Changing an antibody Fv against a STAS/SEC14 domain-containing protein

The starting design was an antibody Fv that sat across helices and a C-terminal tail of its target, a STAS/SEC14 domain-containing protein from the Terrabacteria group. Every structure and binding outcome here was predicted by computer, and none was measured.

The target sequence was: MTTVQFKTDNSVELELLQKINQALPEELQQQYNDLSAKMRSQTITPEEHQDLLTLIDIVEQADGDRLQHLIQLSQLRNISLAELMKQLQIHPQLVYV

The starting design was: VH: EVQLQQSGAELVRPGASVKLSCTASGFFFIRYEMHWVKQRPEQGLEWIGRIEPYTGETEYDPSFQGKATITADTSSNTAYLELSSLTSEDTAVYYCTRLGYPFSRALDYWGQGTSVTVSS VL: DIQMTQSPASLSASVGETVTITCRASGNIDKYLAWYQQKQGKSPQLLVYNAQFLRDGVPSRFSGSGSGTQYSLKINSLQPEDFGSYYCQHADSNLHFTFGGGTKLEVK

A model of the two together, with the target as the first chain:
């Protein structure tokens, strides 16, 4: 049986690159940065701490989605995840940092 | 639901090696450091070391240098602890655990533990 | 190297009592201190992180406090499920972890 190669191979890669480069909304990123700074300086209130926990869940989901797309692209390019991230100049942030 | 499922109990002879496993589910494994902790019978907790699964970078407590080797396999979401040159002092329960919330420096989810018994 | 000294090593108390467990660091740890509960035959579970913040789902009768080198875990109105061992833990900026020696909380 002959399989037909769709012209979408380049579009799949472009779609993955777009998803990999998708940033969090600026307001979310700013709020996360501000609350994280309060956590580090020990000035965070209990309400702000709860807000930070919610934002952490959002950021972690987005980071997980990004990493899944990176894994898909590495498989498409037949290279390791580490090699792909080096080629794309991506430095993953650990949850703790 | 976050889970860390550890391999089963081990009965081993002195001088041998053992490799324990910890399989993660319910979270994005490569985003979290994995840690290993030892607890000898009726004693407290001893930190062994940690791994960053994405890079493979490790850090060990000095008392476990040369005793413990921590690795990870991102394709199977599994961390490993290998213990070499086993002695009776290695008889313990070994826990895998995950580094938790940002900036907390705390371990938020723990495996069920793997009992290792070293007997002659 | 920061050393953690936990006291008391064991403690007997009755249901309904309030107890306090302490942890002293050999140097300032800037509230990077966590508390864990370990019931007999079970894995440790995180109760408190950054000295004062309760993990989601931990009852409000638990509270952590402290700064600098002195930290405490307080359990108000002990319940039967609170008996077990408690450990403090610190990690430095290089993520080197250190546990306290533990406190065994037993029913009187």
């Amino acid at each position: 049986m002959t399989t037909v190669q769709f012209k979408t191979d380049n579009s799949v890669e472009l779609e993955l690159l777009q998803k990999i480069n998708q940033a969090l909304p600026e307001e979310l990123q700013q709020q996360y940065n501000d609350l994280s700074a309060k956590m580090r300086s020990q000035t965070i209130t209990p309400e702000e701490h709860q807000d930070l926990l919610t934002l952490i869940d959002i950021v972690e989901q987005a980071d997980g989605d990004r990493l899944q797309h990176l894994i898909q692209l590495s498989q498409l390019r037949n290279i390791s995840l580490a090699e792909l991230m080096k080629q794309l100049q991506i430095h993953p942030q650990l949850v703790y940092v | 639901e976050v889970q860390l499922q550890q391999s089963g109990a081990e009965l081993v002879r002195p001088g041998a090696s053992v490799k324990l496993s910890c399989t993660a589910s319910g979270f994005f494994f490569i985003r979290y450091e994995m840690h290993w902790v030892k607890q000898r019978p009726e004693q407290g907790l001893e930190w062994i070391g940690r791994i960053e699964p994405y890079t493979g970078e490790t850090e060990y407590d000095p008392s476990f240098q040369g005793k413990a080797t921590i690795t990870a396999d991102t394709s199977s979401n599994t961390a490993y602890l290998e213990l070499s040159s086993l002695t009776s002092e290695d008889t313990a329960v070994y826990y895998c655990t995950r580094l938790g919330y940002p900036f907390s420096r705390a371990l938020d989810y723990w495996g069920q533990g793997t009992s290792v018994t070293v007997s002659s | 190297d920061i050393q953690m000294t936990q006291s008391p090593a064991s403690l007997s108390a009755s249901v309904g009592e309030t107890v306090t467990i302490t942890c002293r660091a050999s140097g300032n740890i800037d509230k990077y201190l966590a508390w864990y509960q370990q019931k007999q035959g079970k894995s440790p579970q995180l109760l408190v992180y950054n000295a004062q913040f309760l993990r989601d789902g931990v009852p409000s009768r638990f509270s952590g406090s402290g700064s600098g080198t002195q930290y405490s875990l307080k359990i108000n109105s002990l319940q039967p499920e609170d008996f077990g061992s408690y450990y403090c833990q610190h990690a430095d900026s290089n993520l080197h972890f250190t546990f306290g020696g533990g406190t065994k909380l037993e029913v009187k």

I'll mark binder residues HC for the heavy chain and LC for the light, numbered sequentially along each chain. HC Arg31 formed a salt bridge with target Asp63 and hydrogen bonds with the tail's backbone, while HC Phe103 lay against target Met39. LC Tyr49, Asn50 and Phe53 gathered around that same methionine. Each round was built on the running best and compared with it.

The first round tried LC Asp30Ser in CDR-L1, where the aspartate's backbone made a hydrogen bond to target Gln42. In silico, the change left affinity about the same, and it was not kept. Serine made the same bond, presumably because a backbone contact asks little of the side chain.

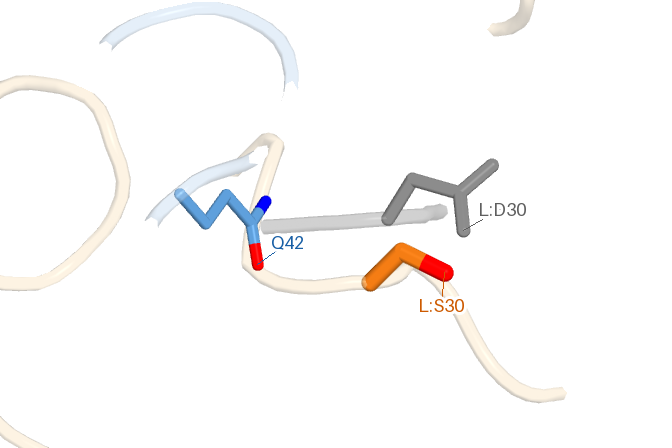
LC Asp30Ser is shown beside target Gln42, with the old side chain gray, the new one orange and the target blue. Only one of the repeated predictions is pictured each time, with dashes for its possible hydrogen bonds; the description keeps to bonds found in a majority of the models.

The second round tried LC Asp30Asn, at that same backbone contact with target Gln42. Here the change kept predicted binding steady, and the starting design remained the running best. The bond survived, and removing the negative charge seemed to matter little in this setting.

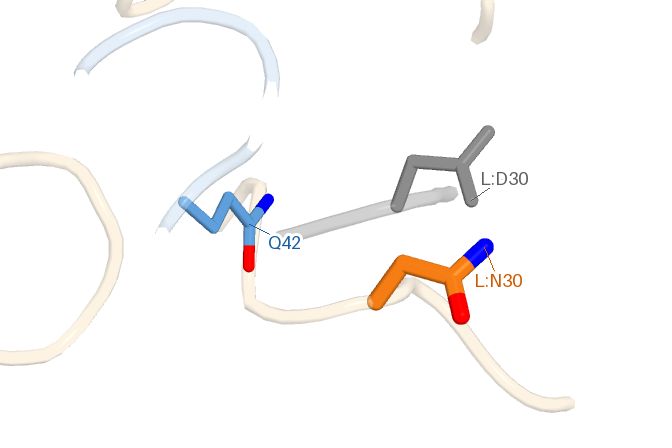
LC Asp30Asn is shown beside target Gln42.

Round three made HC Ser104Arg in CDR-H3, where the serine had no lasting contact with the target. This one was worth a look because it impaired predicted binding, and it was dropped. The variant could not be placed reliably on the target. One possibility is that the loop needed a small residue here to hold its shape.

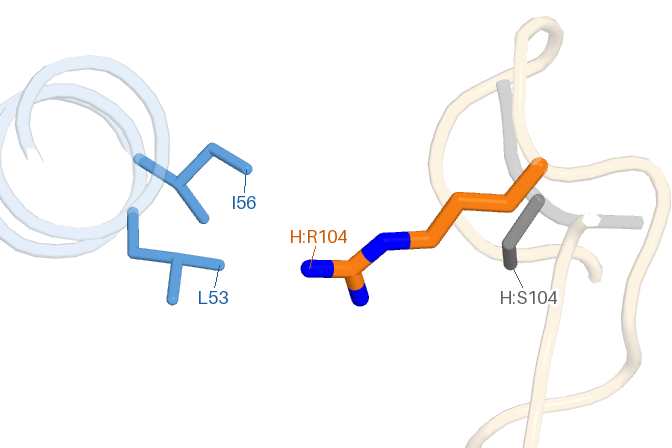
HC Ser104Arg is shown with target Leu53 and Ile56.

Round four paired HC Tyr54Val in CDR-H2 with LC Leu95Val in CDR-L3. The tyrosine had rested on target Pro92, and the leucine on target Tyr96. For this variant, the modelled interface bound about the same, and neither change was kept. HC Val54 still reached the proline, while LC Val95 had no steady partner. The leucine's contact may have been dispensable, although the pairing could have hidden opposing effects.

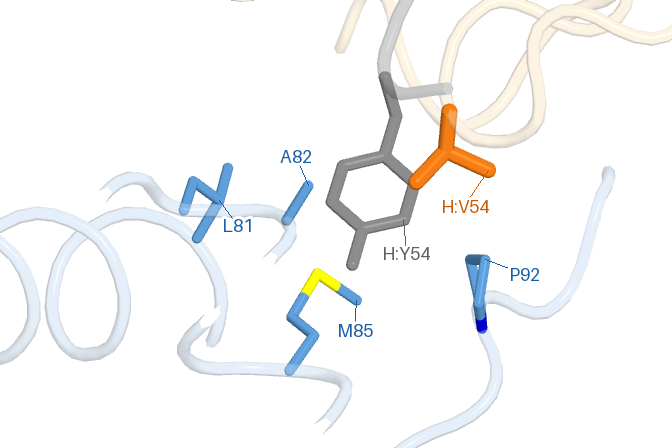
HC Tyr54Val is shown with target Leu81, Ala82, Met85 and Pro92.

Round five made HC Phe103Thr, replacing the CDR-H3 ring that lay against target Met39. Basically, it pushed predicted binding downward, so the phenylalanine stayed. No dependable arrangement of the complex emerged. A short, polar threonine was probably a poor substitute for a large hydrophobic surface beside a methionine.

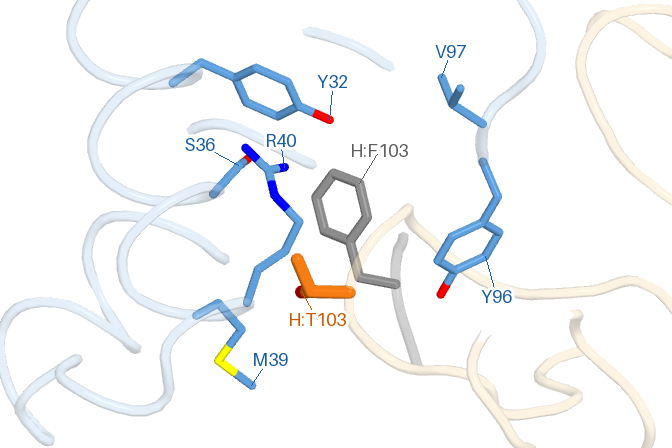
HC Phe103Thr is shown with target Tyr32, Ser36, Met39, Arg40, Tyr96 and Val97.

Round six combined HC Phe28Gly in CDR-H1 with LC Tyr49Phe in the framework. The phenylalanine had only grazed target Gly64, while the tyrosine had leaned on target Met39 and hydrogen-bonded to target His49. In silico, the pair lowered affinity sharply, and both were discarded. The variant's placement was too uncertain to read contacts from. Glycine can loosen a loop, and phenylalanine lacks tyrosine's hydrogen-bonding hydroxyl, so either change or both could have been responsible.

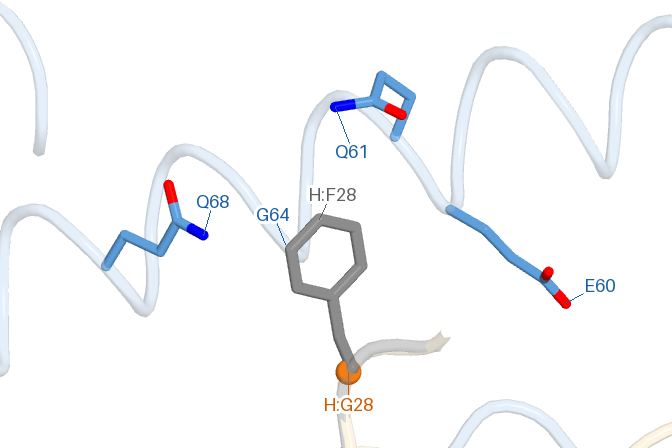
HC Phe28Gly is shown laid onto the earlier design's pose, with target Glu60, Gln61, Gly64 and Gln68.

Round seven made HC Glu33Ile in CDR-H1, where the glutamate just brushed target Leu94. Here the change raised predicted binding, and the variant became the running best. The isoleucine now packed against that leucine. The likely reason is that a branched hydrocarbon suited this greasy neighbour better than a carboxylate, which is costly to shield from water.

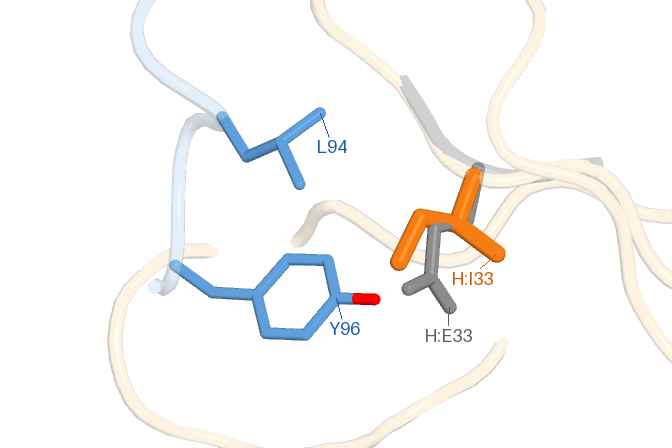
HC Glu33Ile is shown with target Leu94 and Tyr96, the old binder laid onto the new pose.

Round eight tried HC Phe103Trp. By then the phenylalanine touched target Ser36, Met39, Arg40 and Leu52. The change was worth a look because it hardly moved predicted binding, and it was not kept. Tryptophan traded target Arg40 for Ile56. Elsewhere, HC Phe28 met target Asp63, HC Arg98 formed a salt bridge with target Glu60, and HC Tyr101 replaced HC Pro102 against target Ile56, while LC Asp30 lost its hydrogen bond. The larger ring apparently fitted, with gains and losses roughly cancelling.

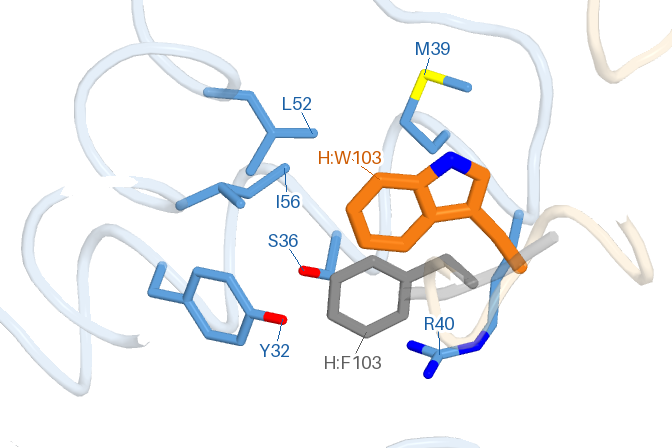
HC Phe103Trp is shown with target Tyr32, Ser36, Met39, Arg40, Leu52 and Ile56.

Round nine returned to LC Asp30Asn, now alongside HC Ile33, with the aspartate's backbone still bonded to target Gln42. Basically, the change pushed predicted binding upward, and it joined the running best. Asparagine made the same bond, so the contacts did not explain the gain. Since this change had been neutral in round two, its value seemed to depend on the rest of the design.

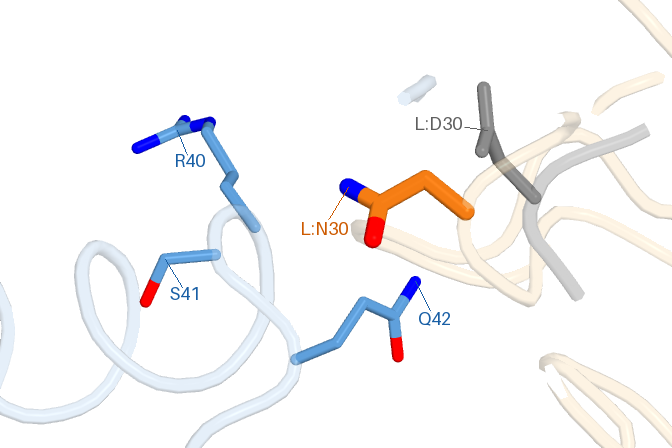
LC Asp30Asn is shown with target Arg40, Ser41 and Gln42.

Round ten combined HC Arg31Phe in CDR-H1 with HC Phe103Leu. The arginine had formed salt bridges with target Glu60 and Asp63, lain against Leu67 and Val95, and hydrogen-bonded to the backbone of Gln93. The phenylalanine had by now settled among target Tyr32, Ser36, Met39, Arg40, Leu52, Ile56 and Val97. For this variant, the modelled interface bound worse, and both changes were dropped.

HC Phe31 kept a backbone bond with target Val95 and touched Asp63, Leu67 and Pro92, but the salt bridges and the Gln93 bond were gone. HC Leu103 packed only against target Ser36, Met39 and Val97, though it gained a backbone bond with Tyr96, and HC Tyr54 reached target Met85. Lost charge pairing, thinner packing or both could have caused the decline.

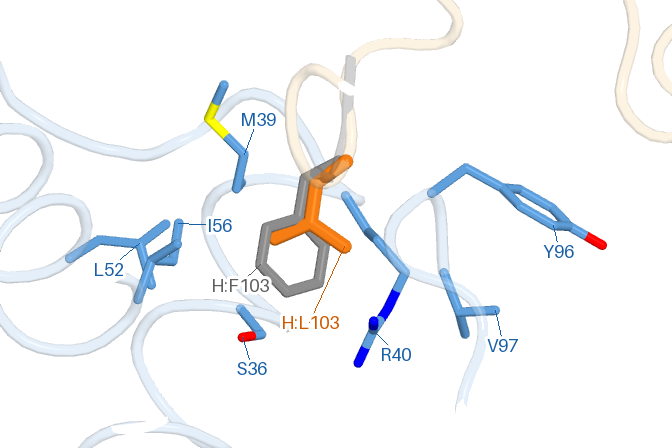
HC Phe103Leu is shown with target Ser36, Met39, Arg40, Leu52, Ile56, Tyr96 and Val97.

Round eleven paired HC Tyr54Phe with HC Tyr101Arg in CDR-H3. The first tyrosine had rested on target His91 and Pro92, and the second had only skimmed target Leu53. In silico, the pair raised affinity, and both entered the running best. HC Phe54 kept those neighbours and added target Ala82 and Met85, while HC Arg101 still only skimmed the leucine. Losing the hydroxyl may have let the ring settle into a hydrophobic patch, but neither change was tried alone, so the credit could not be assigned.

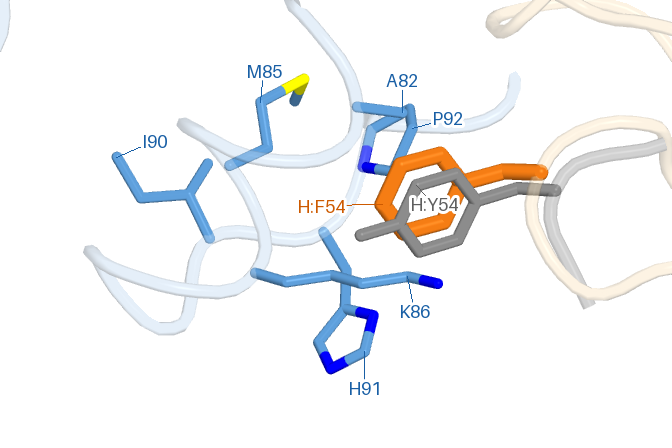
HC Tyr54Phe is shown with target Ala82, Met85, Lys86, Ile90, His91 and Pro92.

Round twelve made HC Glu52Leu in CDR-H2, where the glutamate lay against target Leu94. Here the change lowered predicted binding, and the glutamate stayed. The new leucine held that contact, but HC Ile33 lost its own with target Leu94, and HC Phe54 slipped off target His91. Perhaps the branched side chain crowded its neighbours out of place.

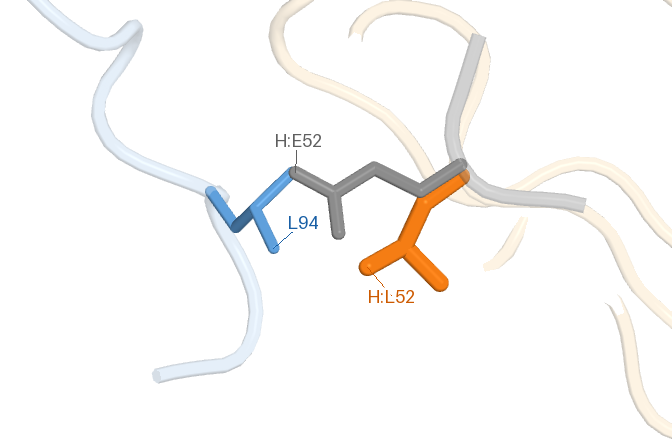
HC Glu52Leu is shown beside target Leu94.

Round thirteen tried HC Ser104Leu, at the serine that still had no steady partner on the target. It was worth a look because it severely impaired predicted binding, and it was discarded. The leucine only grazed target Val97. HC Arg101 gained contact with target Ile56 and salt bridges with Asp57 and Glu60, but HC Arg31 lost its bridge to target Glu60, and HC Phe103 left target Tyr32. Together with round three, this suggested that bulk here disturbed CDR-H3, at a cost the new salt bridges did not repay.

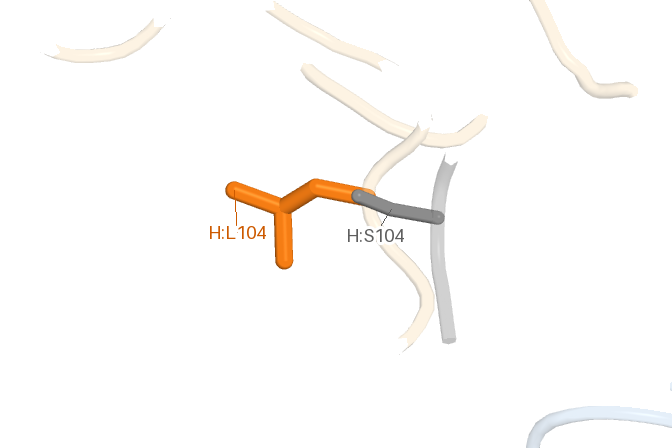
HC Ser104Leu is shown, with no target residue close enough to be drawn.

Round fourteen made HC Ile33Tyr, replacing the isoleucine that nestled against target Leu94. For this variant, the modelled interface bound worse, so the isoleucine stayed. Tyrosine touched the same leucine, and the contacts offered no explanation. Its long, polar-tipped ring may simply have fitted less well than a compact hydrocarbon.

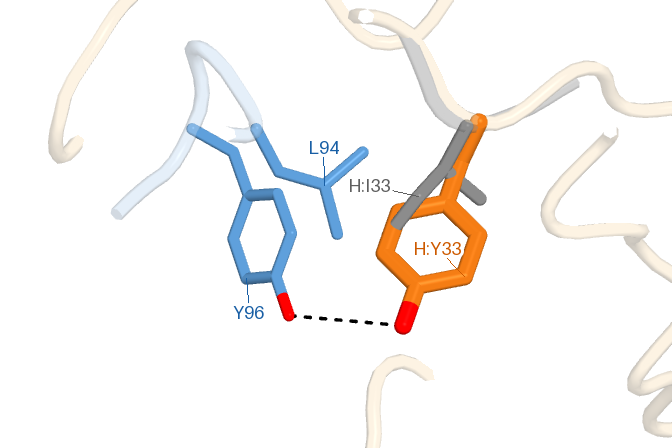
HC Ile33Tyr is shown with target Leu94 and Tyr96.

Round fifteen made LC Lys31Arg in CDR-L1, where the lysine ran alongside target Gln42. Basically, it pushed predicted binding nowhere, and it was not kept. Arginine made the same contact, which suggested that either long, positive side chain would serve.

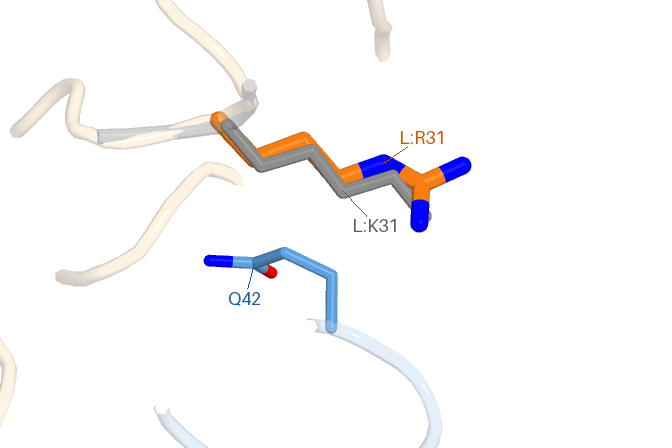
LC Lys31Arg is shown beside target Gln42.

The best design overall was the one from round eleven, carrying HC Glu33Ile, HC Tyr54Phe, HC Tyr101Arg and LC Asp30Asn. It was predicted to bind far better than the start, although confidence in its modelled interface was only moderate.

Its sequence was: VH: EVQLQQSGAELVRPGASVKLSCTASGFFFIRYIMHWVKQRPEQGLEWIGRIEPFTGETEYDPSFQGKATITADTSSNTAYLELSSLTSEDTAVYYCTRLGRPFSRALDYWGQGTSVTVSS VL: DIQMTQSPASLSASVGETVTITCRASGNINKYLAWYQQKQGKSPQLLVYNAQFLRDGVPSRFSGSGSGTQYSLKINSLQPEDFGSYYCQHADSNLHFTFGGGTKLEVK

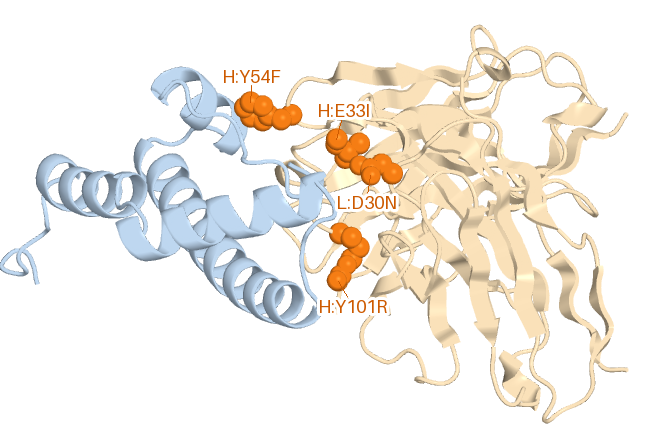
The whole final complex is shown with the target pale blue, the binder pale orange and the side chains that differ from the start as orange spheres.

So what did this target want from a binder? The predictions favored a large aromatic at HC 103, in the site around target Met39, and a compact hydrophobic residue at HC 33, against target Leu94. They favored designs that kept HC Arg31 facing target Glu60 and Asp63, and LC Tyr49 bonded to target His49, though neither was changed alone. They also favored HC Phe54, by target Met85 and Pro92, in company with HC Arg101, and asparagine at LC 30 once HC Ile33 was present.

They went against bulk at HC 104, threonine at HC 103, tyrosine at HC 33 and leucine in place of HC Glu52, and strongly against combining HC Phe28Gly with LC Tyr49Phe. On the whole, the predictions favored hydrophobic side chains sized to their patch of the target, with the surrounding polar contacts left in place.